# Side-chain swaps in a nanobody against ribosomal protein bS6m

The target is small ribosomal subunit protein bS6m from Saccharomycetales.

Target sequence: MLYELVAIARVTNPSVVTTEAKAVASTIGKLIIQNRGVVRQIKSIRVGNLPKVMTKDQEQHFQGCKFMMLFDSSTGVQSEILRTLKADPRVIRSMITKVTDKRLAAESSLDKSSK

Starting nanobody, numbered sequentially along the chain: QVQLQESGGGLVQPGGSLRLSCAASGFTLSNYDMSWVRQAPGEGREWVSYIFHDDGTIYYADSVKGRFTIARDNVKNTLYLLMDSLKSDDTAVYYCARISFDEEDFDSGIDLVVWGQGTQVTVSS

Co-folded model of the target and the binder:
């Protein structure tokens, strides 16, 4: 099944605002691969001040890095990924949704080869 | 520019062999995680093999284990998939992919996964 992950990672070093997001994406990407999934896309979406202060594990966050991953996995692996994200102190917010639009799934990897 | 170009696909009889090539340009292939992924007609994508750049660990899908071999040629900057004992179920478009956690690409919002255009493999009885 095709899933879209959207998450907001904390920013601990304002000079390198994507470091924590990239570490989370690497952890999740390896988990997908090790469980026979396919990683289709990994992108940052937005970095900077959050639209409002967000609290996670009794810590307030004013900045974040929003990123996405598009991946194929079993429902069980998807649930494990979400559980991993919710438990990760680097992750302020996370959401995984099932992708049902076959045009979006077909376009994501093949039409967007990067430089 | 970063590009991947697959070649070596074709029509082959069951039990036959093929070697797929994925020529990399714009980057050094051995510095990145690399993968082969296939897509059969009317089906989703299935990964075939992964090679991790950090430690060289290789994974194969159970459906191809013992029949397929992933290999790198650093001189030619080319990734290979050596396919033996081909079956009709191996009929698919085969893609190579580069996965990067490079900070520069992520900072710019560029997709960290680079795909080739694919090469068709048809195993026909």
């Amino acid at each position: 099944m095709l899933y879209e992950l959207v998450a907001i990672a904390r920013v601990t070093n304002p000079s390198v605002v994507t470091t924590e997001a990239k570490a989370v994406a690497s952890t999740i990407g390896k988990l997908i691969i090790q469980n026979r999934g396919v990683v289709r896309q990994i992108k940052s979406i937005r970095v900077g001040n959050l639209p409002k202060v967000m609290t996670k594990d009794q810590e307030q966050h004013f900045q974040g890095c929003k990123f996405m991953m598009l991946f194929d996995s079993s429902t069980g692996v998807q649930s494990e990924i979400l559980r991993t994200l919710k438990a990760d102190p680097r992750v302020i917010r996370s959401m995984i949704t099932k992708v049902t639009d076959k045009r979006l799934a077909a376009e994501s990897s093949l039409d967007k080869s990067s430089k | 520019q970063v590009q991947l170009q697959e070649s070596g696909g074709g029509l082959v009889q069951p039990g036959g062999s093929l070697r797929l090539s994925c020529a990399a340009s714009g980057f050094t292939l051995s510095n990145y995680d690399m993968s082969w992924v296939r897509q059969a007609p009317g089906e989703g994508r299935e990964w075939v093999s992964y090679i991790f750049h950090d430690d060289g660990t290789i994974y194969y899908a159970d459906s191809v284990k013992g029949r397929f071999t992933i290999a790198r040629d650093n001189v030619k900057n080319t990734l290979y998939l050596l396919m033996d004992s081909l079956k009709s179920d191996d009929t698919a478009v085969y893609y190579c992919a580069r996965i990067s956690f490079d900070e520069e690409d992520f900072d710019s919002g560029i997709d960290l996964v680079v795909w080739g255009q694919g090469t068709q493999v048809t195993v026909s009885s």

All structures and effects described here are computed predictions, and none has been checked by experiment.

## 1. Y50Q

With Y50Q, in CDR2, predicted affinity rises. Tyr50 rests against Ile33 on a target helix, and Gln50 does the same, so the contacts don't explain the gain. A slimmer, more flexible side chain may simply be easier to accommodate here. This mutant becomes the parent sequence.

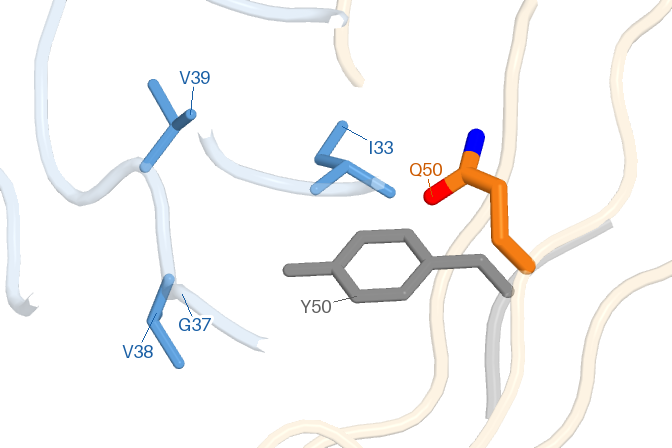
Y50Q beside target Ile33, Val38 and Val39, with the old side chain gray, the new one orange and target residues blue. Dashes in these pictures mark polar contacts in a single prediction; the text follows the consensus of the predictions, so the two can differ.

## 2. D107F/D111S

Predicted affinity falls sharply with the CDR3 pair D107F/D111S. In the parent sequence, Asp107 only grazes target Thr18, Ser44 and Val47, whereas Asp111 lies against target Gln41 and Lys43 and hydrogen-bonds to the backbone of Ile42. The mutant cannot be placed reliably on the target. Asp111 has more to lose, and serine may be too short to replace it, but the pair doesn't separate the effects. Neither swap is kept.

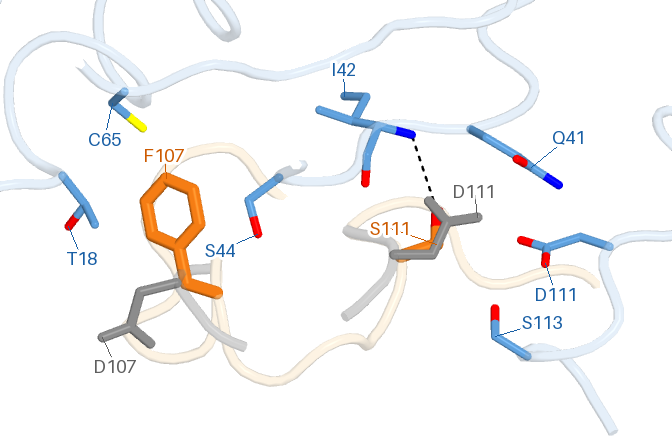
D107F/D111S, with target Thr18, Gln41, Ile42 and Ser44.

## 3. F106V/V114I

F106V/V114I, also in CDR3, is expected to reduce affinity greatly. Phe106 nestles between the target's helix (Thr18, Ala21, Lys22) and its strands (Ile42, Lys43, Ser44, Phe67), with a backbone hydrogen bond to Ser44. Binder Val114 has no consistent partner on the target. No dependable complex emerges for the mutant, most plausibly because valine cannot fill the space the ring occupied. The parent sequence stands.

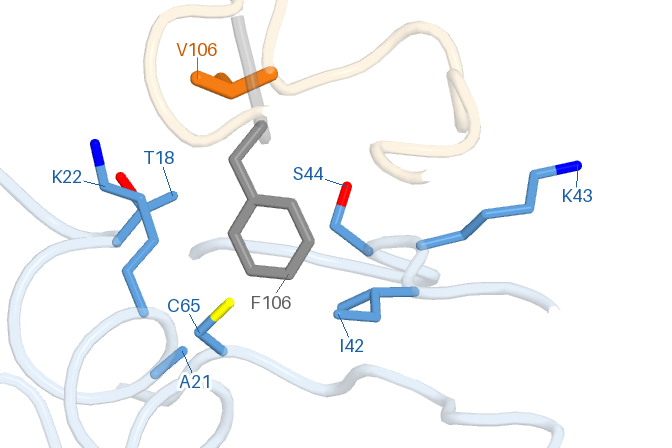
F106V laid onto the parent's pose, among target Thr18, Ala21, Lys22 and Ile42 to Ser44.

## 4. I110Q/D111Y

The adjacent CDR3 swaps I110Q/D111Y bring a large fall in predicted affinity and are dropped. Ile110 merely brushes target Ile42 and Lys43, while binder Asp111 hydrogen-bonds to that strand's backbone. The mutant's binding geometry is uncertain. A bulky tyrosine is unlikely to reproduce the bond made by a compact carboxylate, although the glutamine may also contribute.

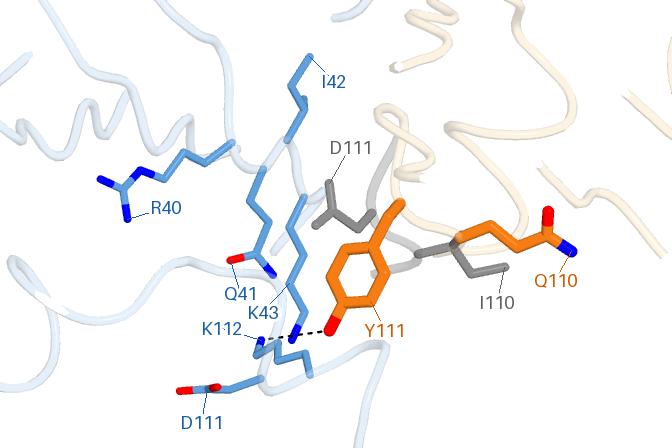
I110Q/D111Y along target Arg40 to Lys43.

## 5. F101W/D107F

F101W/D107F is expected to enhance affinity, and both CDR3 swaps enter the parent sequence. Trp101 keeps the phenylalanine's packing against target Ala25, Ser26 and Ile42, gives up Gly29, and makes a backbone hydrogen bond to Lys22. Where Asp107 hardly reached the target, Phe107 settles onto Val17 and Thr18. Nearby, binder Glu103 gains hydrogen bonds to target Thr18 and Thr19.

Covering more nonpolar surface is a reasonable explanation, though neither swap can take the credit alone. Since Phe107 is tolerated here, D111S looks the likelier culprit in mutant 2.

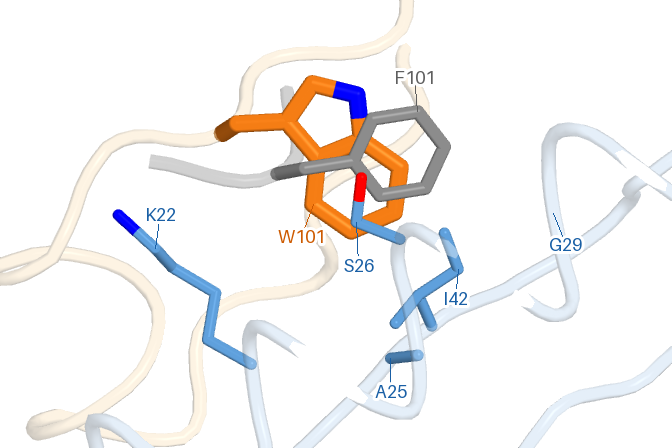
F101W against target Lys22, Ala25, Ser26, Gly29 and Ile42.

## 6. Q50Y

Restoring the CDR2 tyrosine with Q50Y makes predicted affinity fall. Either side chain leans on target Ile33. Elsewhere, binder Trp47 picks up Ile33, while Phe106 loses touch with target Lys43. These shifts offer no clear mechanism, but the preference for glutamine now holds in two backgrounds, and Gln50 stays.

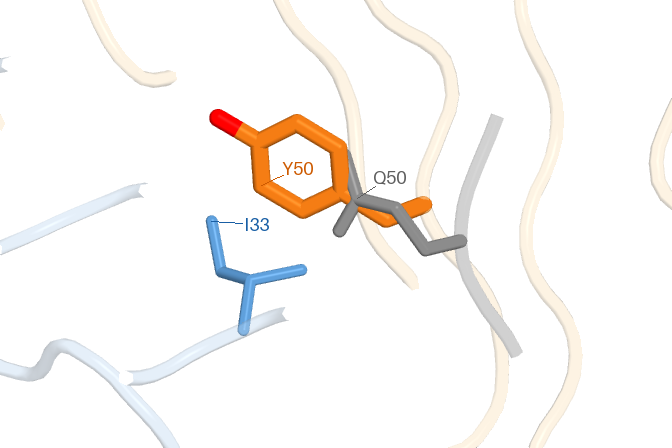
Q50Y next to target Ile33.

## 7. I99L/W101Y

For I99L/W101Y, predicted affinity falls steeply. Ile99, at the start of CDR3, sits lightly against target Ile33, Val39 and Ile42, and Trp101 spans the target's helix and strand. The mutant has no trustworthy placement. Tyrosine offers a smaller ring and leucine branches at a different carbon, so either could disturb this largely hydrophobic patch. The parent sequence is unchanged.

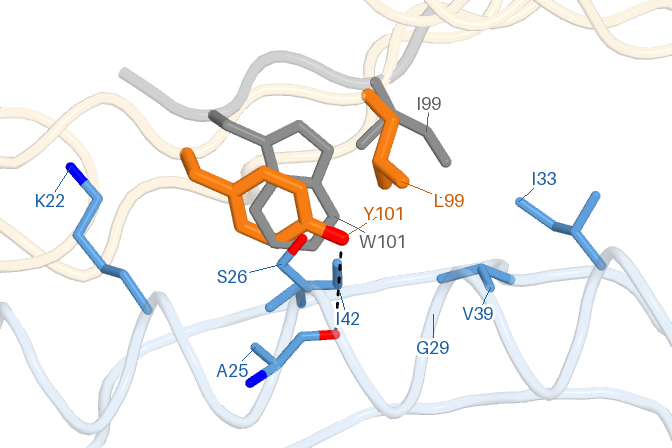
I99L/W101Y, with target Ala25, Ser26, Ile33, Val39 and Ile42.

## 8. W101E

W101E is expected to reduce affinity severely. The tryptophan covers target Ala25, Ser26 and Ile42, and with glutamate there the complex is no longer well defined. That surface offers little to compensate a buried carboxylate, so the swap probably both sacrifices packing and pays to strip water from a charge. Trp101 is retained.

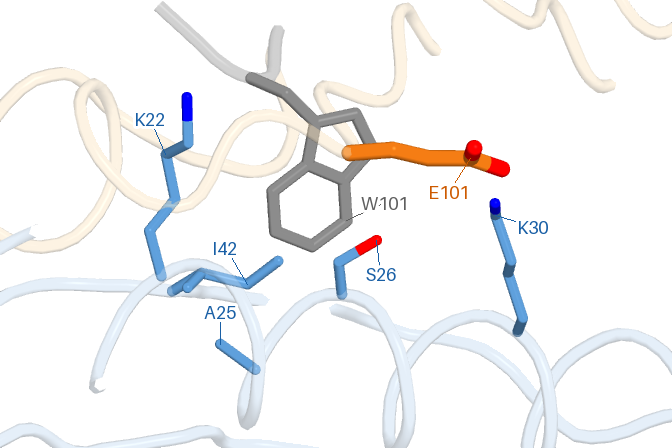
W101E laid onto the parent's pose, near target Lys22, Ala25, Ser26 and Ile42.

## 9. I99V

Predicted affinity falls with I99V, so isoleucine stays. Shorter by a methyl group, valine still grazes target Ile42 but no longer reaches Ile33 or Val39. Other packing reshuffles: binder Trp47, Phe52 and Trp101 gain target Ile33, Lys30 and Lys22 respectively, while binder Arg45 and Glu103 stop packing against target Arg40 and Lys22. Even light contacts at position 99 seem to fill useful space.

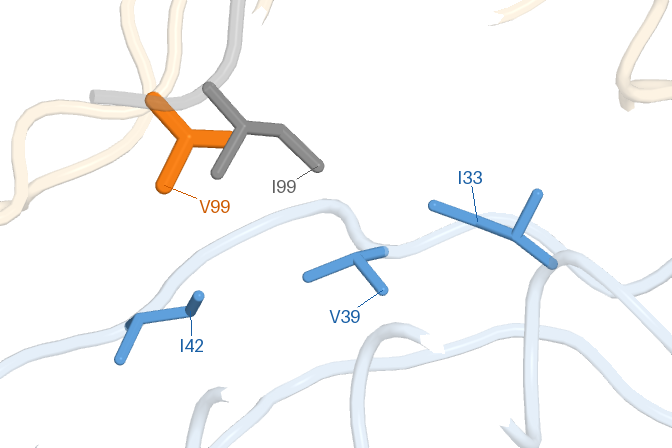
I99V facing target Ile33, Val39 and Ile42.

## 10. F106S/F107H

A large fall in predicted affinity follows F106S/F107H. In the parent sequence these CDR3 rings cover adjoining ground, Phe106 between the target's helix and strands and Phe107 on target Val17 and Thr18. The mutant finds no convincing position. Serine removes one ring and histidine makes the other more polar, which presumably costs much of the loop's hydrophobic contact. Both phenylalanines remain.

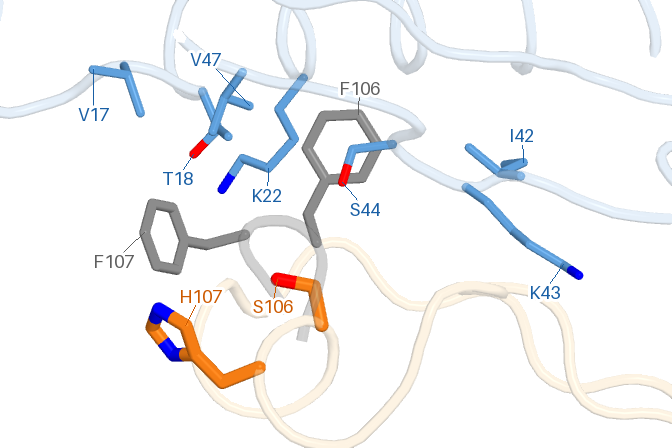
F106S/F107H laid onto the parent's pose, with target Val17, Thr18, Lys22 and Ser44.

## 11. G109Q/D111Q

G109Q/D111Q is expected to reduce affinity by a wide margin and is set aside. Gly109 in CDR3 skims target Lys43 and Ser44, just along the strand from the backbone bond made by binder Asp111. There is no reliable mutant structure to inspect. Glutamine adds bulk at the first position and changes both reach and charge at the second, and either might unseat the loop.

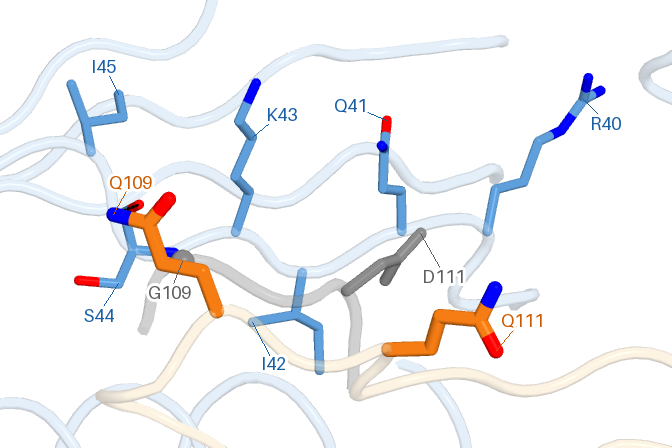
G109Q/D111Q beside target Arg40 to Ile45.

## 12. I99L

With I99L alone, predicted affinity falls sharply. Isoleucine's contacts with target Ile33, Val39 and Ile42 are light, yet its isomer leaves the binding mode unresolved. As size and hydrophobicity are alike, shape probably matters: valine shares isoleucine's β-branch and costs less. This swap could account for mutant 7 by itself, leaving the effect of W101Y unknown. The parent sequence keeps Ile99.

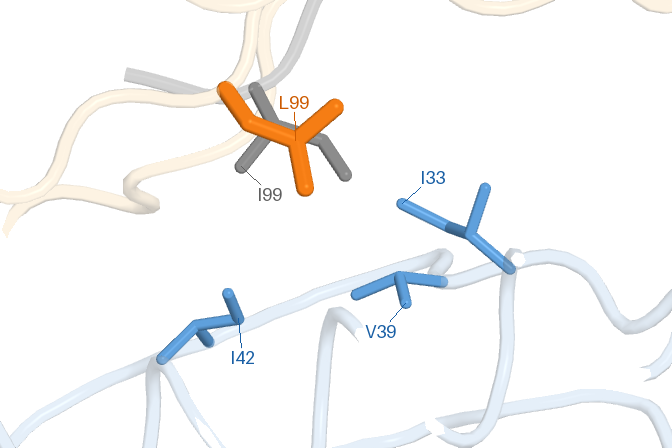
I99L, with target Ile33, Val39 and Ile42.

## 13. F107W

F107W is expected to reduce affinity. Trp107 preserves the phenylalanine's contacts with target Val17 and Thr18 and extends to Val47, but neighboring binder Phe106 comes away from target Lys43. The larger ring may gain its extra surface at the expense of its neighbor's fit. Phe107 is carried forward.

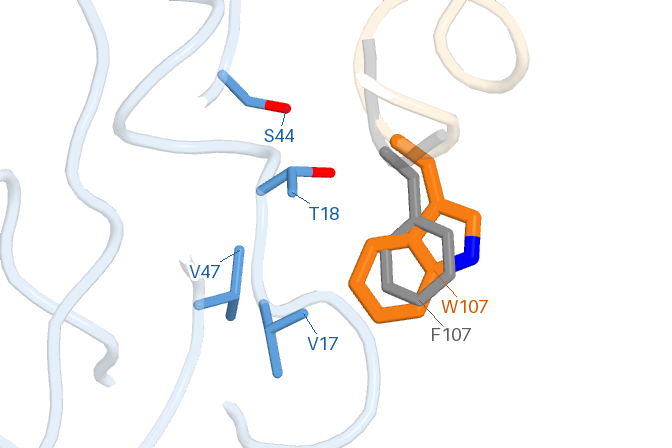
F107W near target Val17, Thr18, Ser44 and Val47.

## 14. F106Y/D111E

Predicted affinity falls heavily with F106Y/D111E, conservative as both swaps look. Phe106 is closely surrounded, by target Ala21 and Phe67 among others, and may have no room for a hydroxyl. Glutamate keeps the charge of binder Asp111 but may overshoot the backbone of target Ile42. With no credible mutant complex, the two explanations cannot be told apart. Neither swap is adopted.

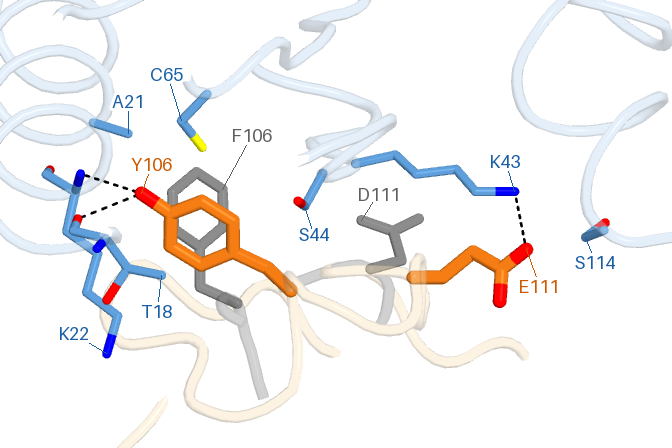
F106Y/D111E, with target Thr18, Ala21, Lys22, Lys43 and Ser44.

## 15. E103D

E103D, in CDR3, leaves predicted affinity essentially unchanged. Aspartate keeps the packing and salt bridge with target Lys22 but loses the glutamate's hydrogen bonds to Thr18 and Thr19, while binder Phe52 gains contact with target Lys30. Those bonds appear to add little, perhaps because water replaces them readily. The parent sequence retains Glu103.

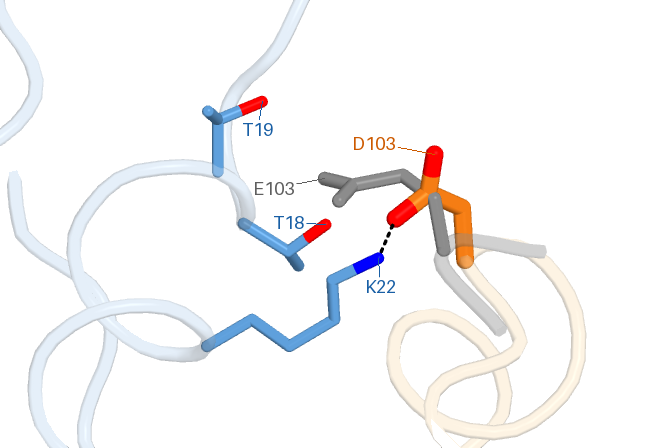
E103D beside target Thr18, Thr19 and Lys22.

## 16. G109D

G109D is expected to reduce affinity drastically. Gly109 passes close to target Lys43 and Ser44, and despite that nearby positive charge, the aspartate mutant has no well-supported pose. There may be no room for a side chain, or the loop may need a backbone conformation that favors glycine. Either reading also fits mutant 11, and Gly109 stays.

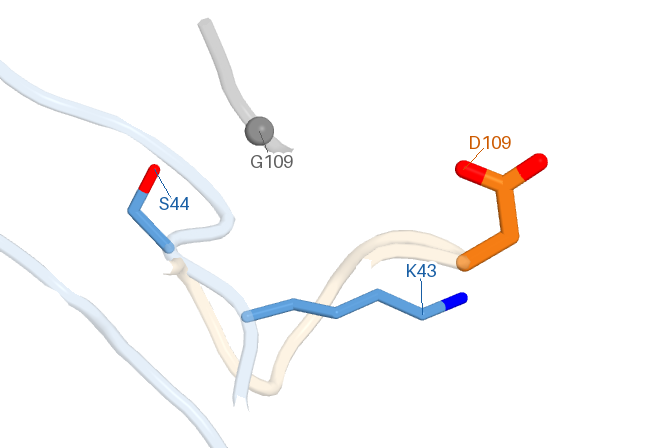
G109D laid onto the parent's pose, next to target Lys43 and Ser44.

## 17. W101F/D111N

With W101F/D111N, predicted affinity falls a long way. Phe101 still covers target Ala25, Ser26 and Ile42 but lacks the backbone hydrogen bond to Lys22, while Asn111 reproduces the aspartate's contacts. Binder Glu103 also loses its bonds to target Thr19, and Phe106 its contact with target Lys43.

These changes look modest for so large an effect. The smaller ring and the loss of negative charge beside Lys43 may both contribute. The parent sequence stands.

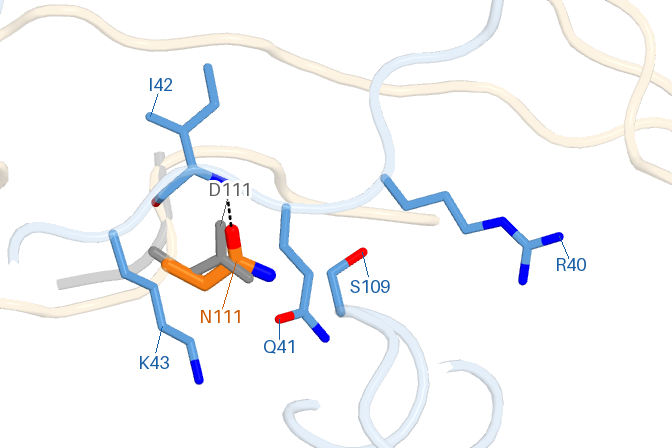
D111N against target Arg40 to Lys43.

## 18. M34I/D102S

Predicted affinity rises with M34I/D102S. Position 34, in CDR1, makes no lasting target contact as either residue. In CDR3, Asp102 has none either, and Ser102 only just reaches target Lys22. Direct contacts hardly explain the gain, which may come from how one or both swaps support the loops. Both join the parent sequence.

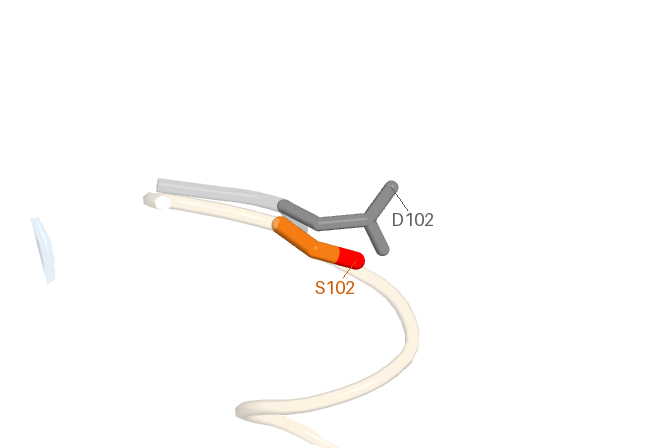
D102S, with no target residue close enough to be drawn.

## 19. I99W

I99W is expected to reduce affinity substantially and is not kept. In the current parent sequence, Ile99 sits against target Val39 and Ile42. Tryptophan holds on to Ile42 but trades Val39 for Gly29 and Ile33. Although it reaches new surface, the bulky ring probably fits poorly in a space that suits a compact, β-branched side chain.

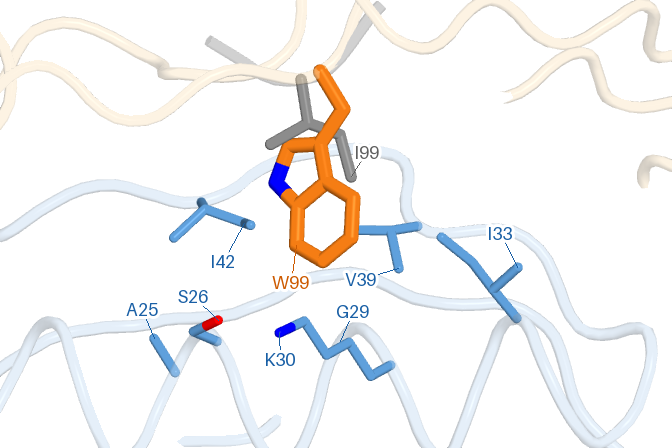
I99W among target Gly29, Ile33, Val39 and Ile42.

## The best design and what bS6m wants from a binder

Mutant 18 ranks highest, carrying M34I/Y50Q/F101W/D102S/D107F relative to the start. Its predicted affinity is far higher than the starting nanobody's, and its interface is modelled with confidence.

Final sequence: QVQLQESGGGLVQPGGSLRLSCAASGFTLSNYDISWVRQAPGEGREWVSQIFHDDGTIYYADSVKGRFTIARDNVKNTLYLLMDSLKSDDTAVYYCARISWSEEDFFSGIDLVVWGQGTQVTVSS

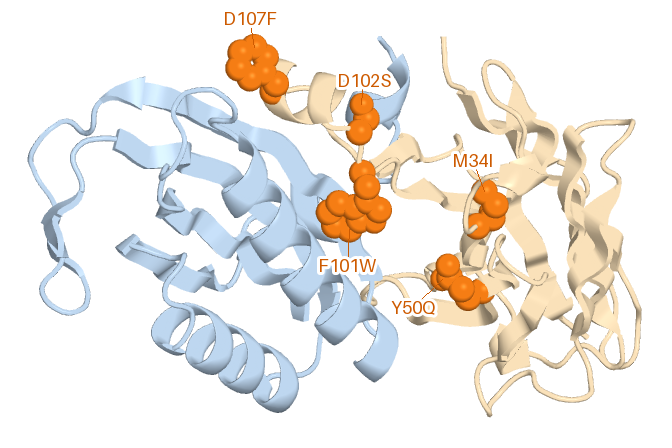
The whole final complex, with the target pale blue, the binder pale orange and side chains that differ from the start as orange spheres.

The predictions favor a CDR3 that lays hydrophobic side chains across the target's helix and adjoining strand. That means isoleucine at 99 against target Val39 and Ile42, tryptophan at 101 over Ala25, Ser26 and Ile42, phenylalanine at 106 among Ala21, Lys22, Ser44 and Phe67, and phenylalanine at 107 on Val17 and Thr18.

They also favor following the strand's backbone closely. Binder Gly109 passes near it, Asp111 and Leu112 hydrogen-bond to target Ile42, and framework Trp115 does so to target Arg40. Acidic binder residues at 62 and 103 form salt bridges with target Arg36 and Lys22, and either acid serves at 103. Glutamine is preferred to tyrosine at 50, and Ile34 and Ser102 help as a pair, for reasons the contacts leave open.

The predictions argue against reshaping Ile99, putting an acid at 101 or 109, or enlarging Phe107. Every mutant that alters binder Phe106 or Asp111 also fares far worse, so both are best left alone, although each was only ever changed alongside another residue.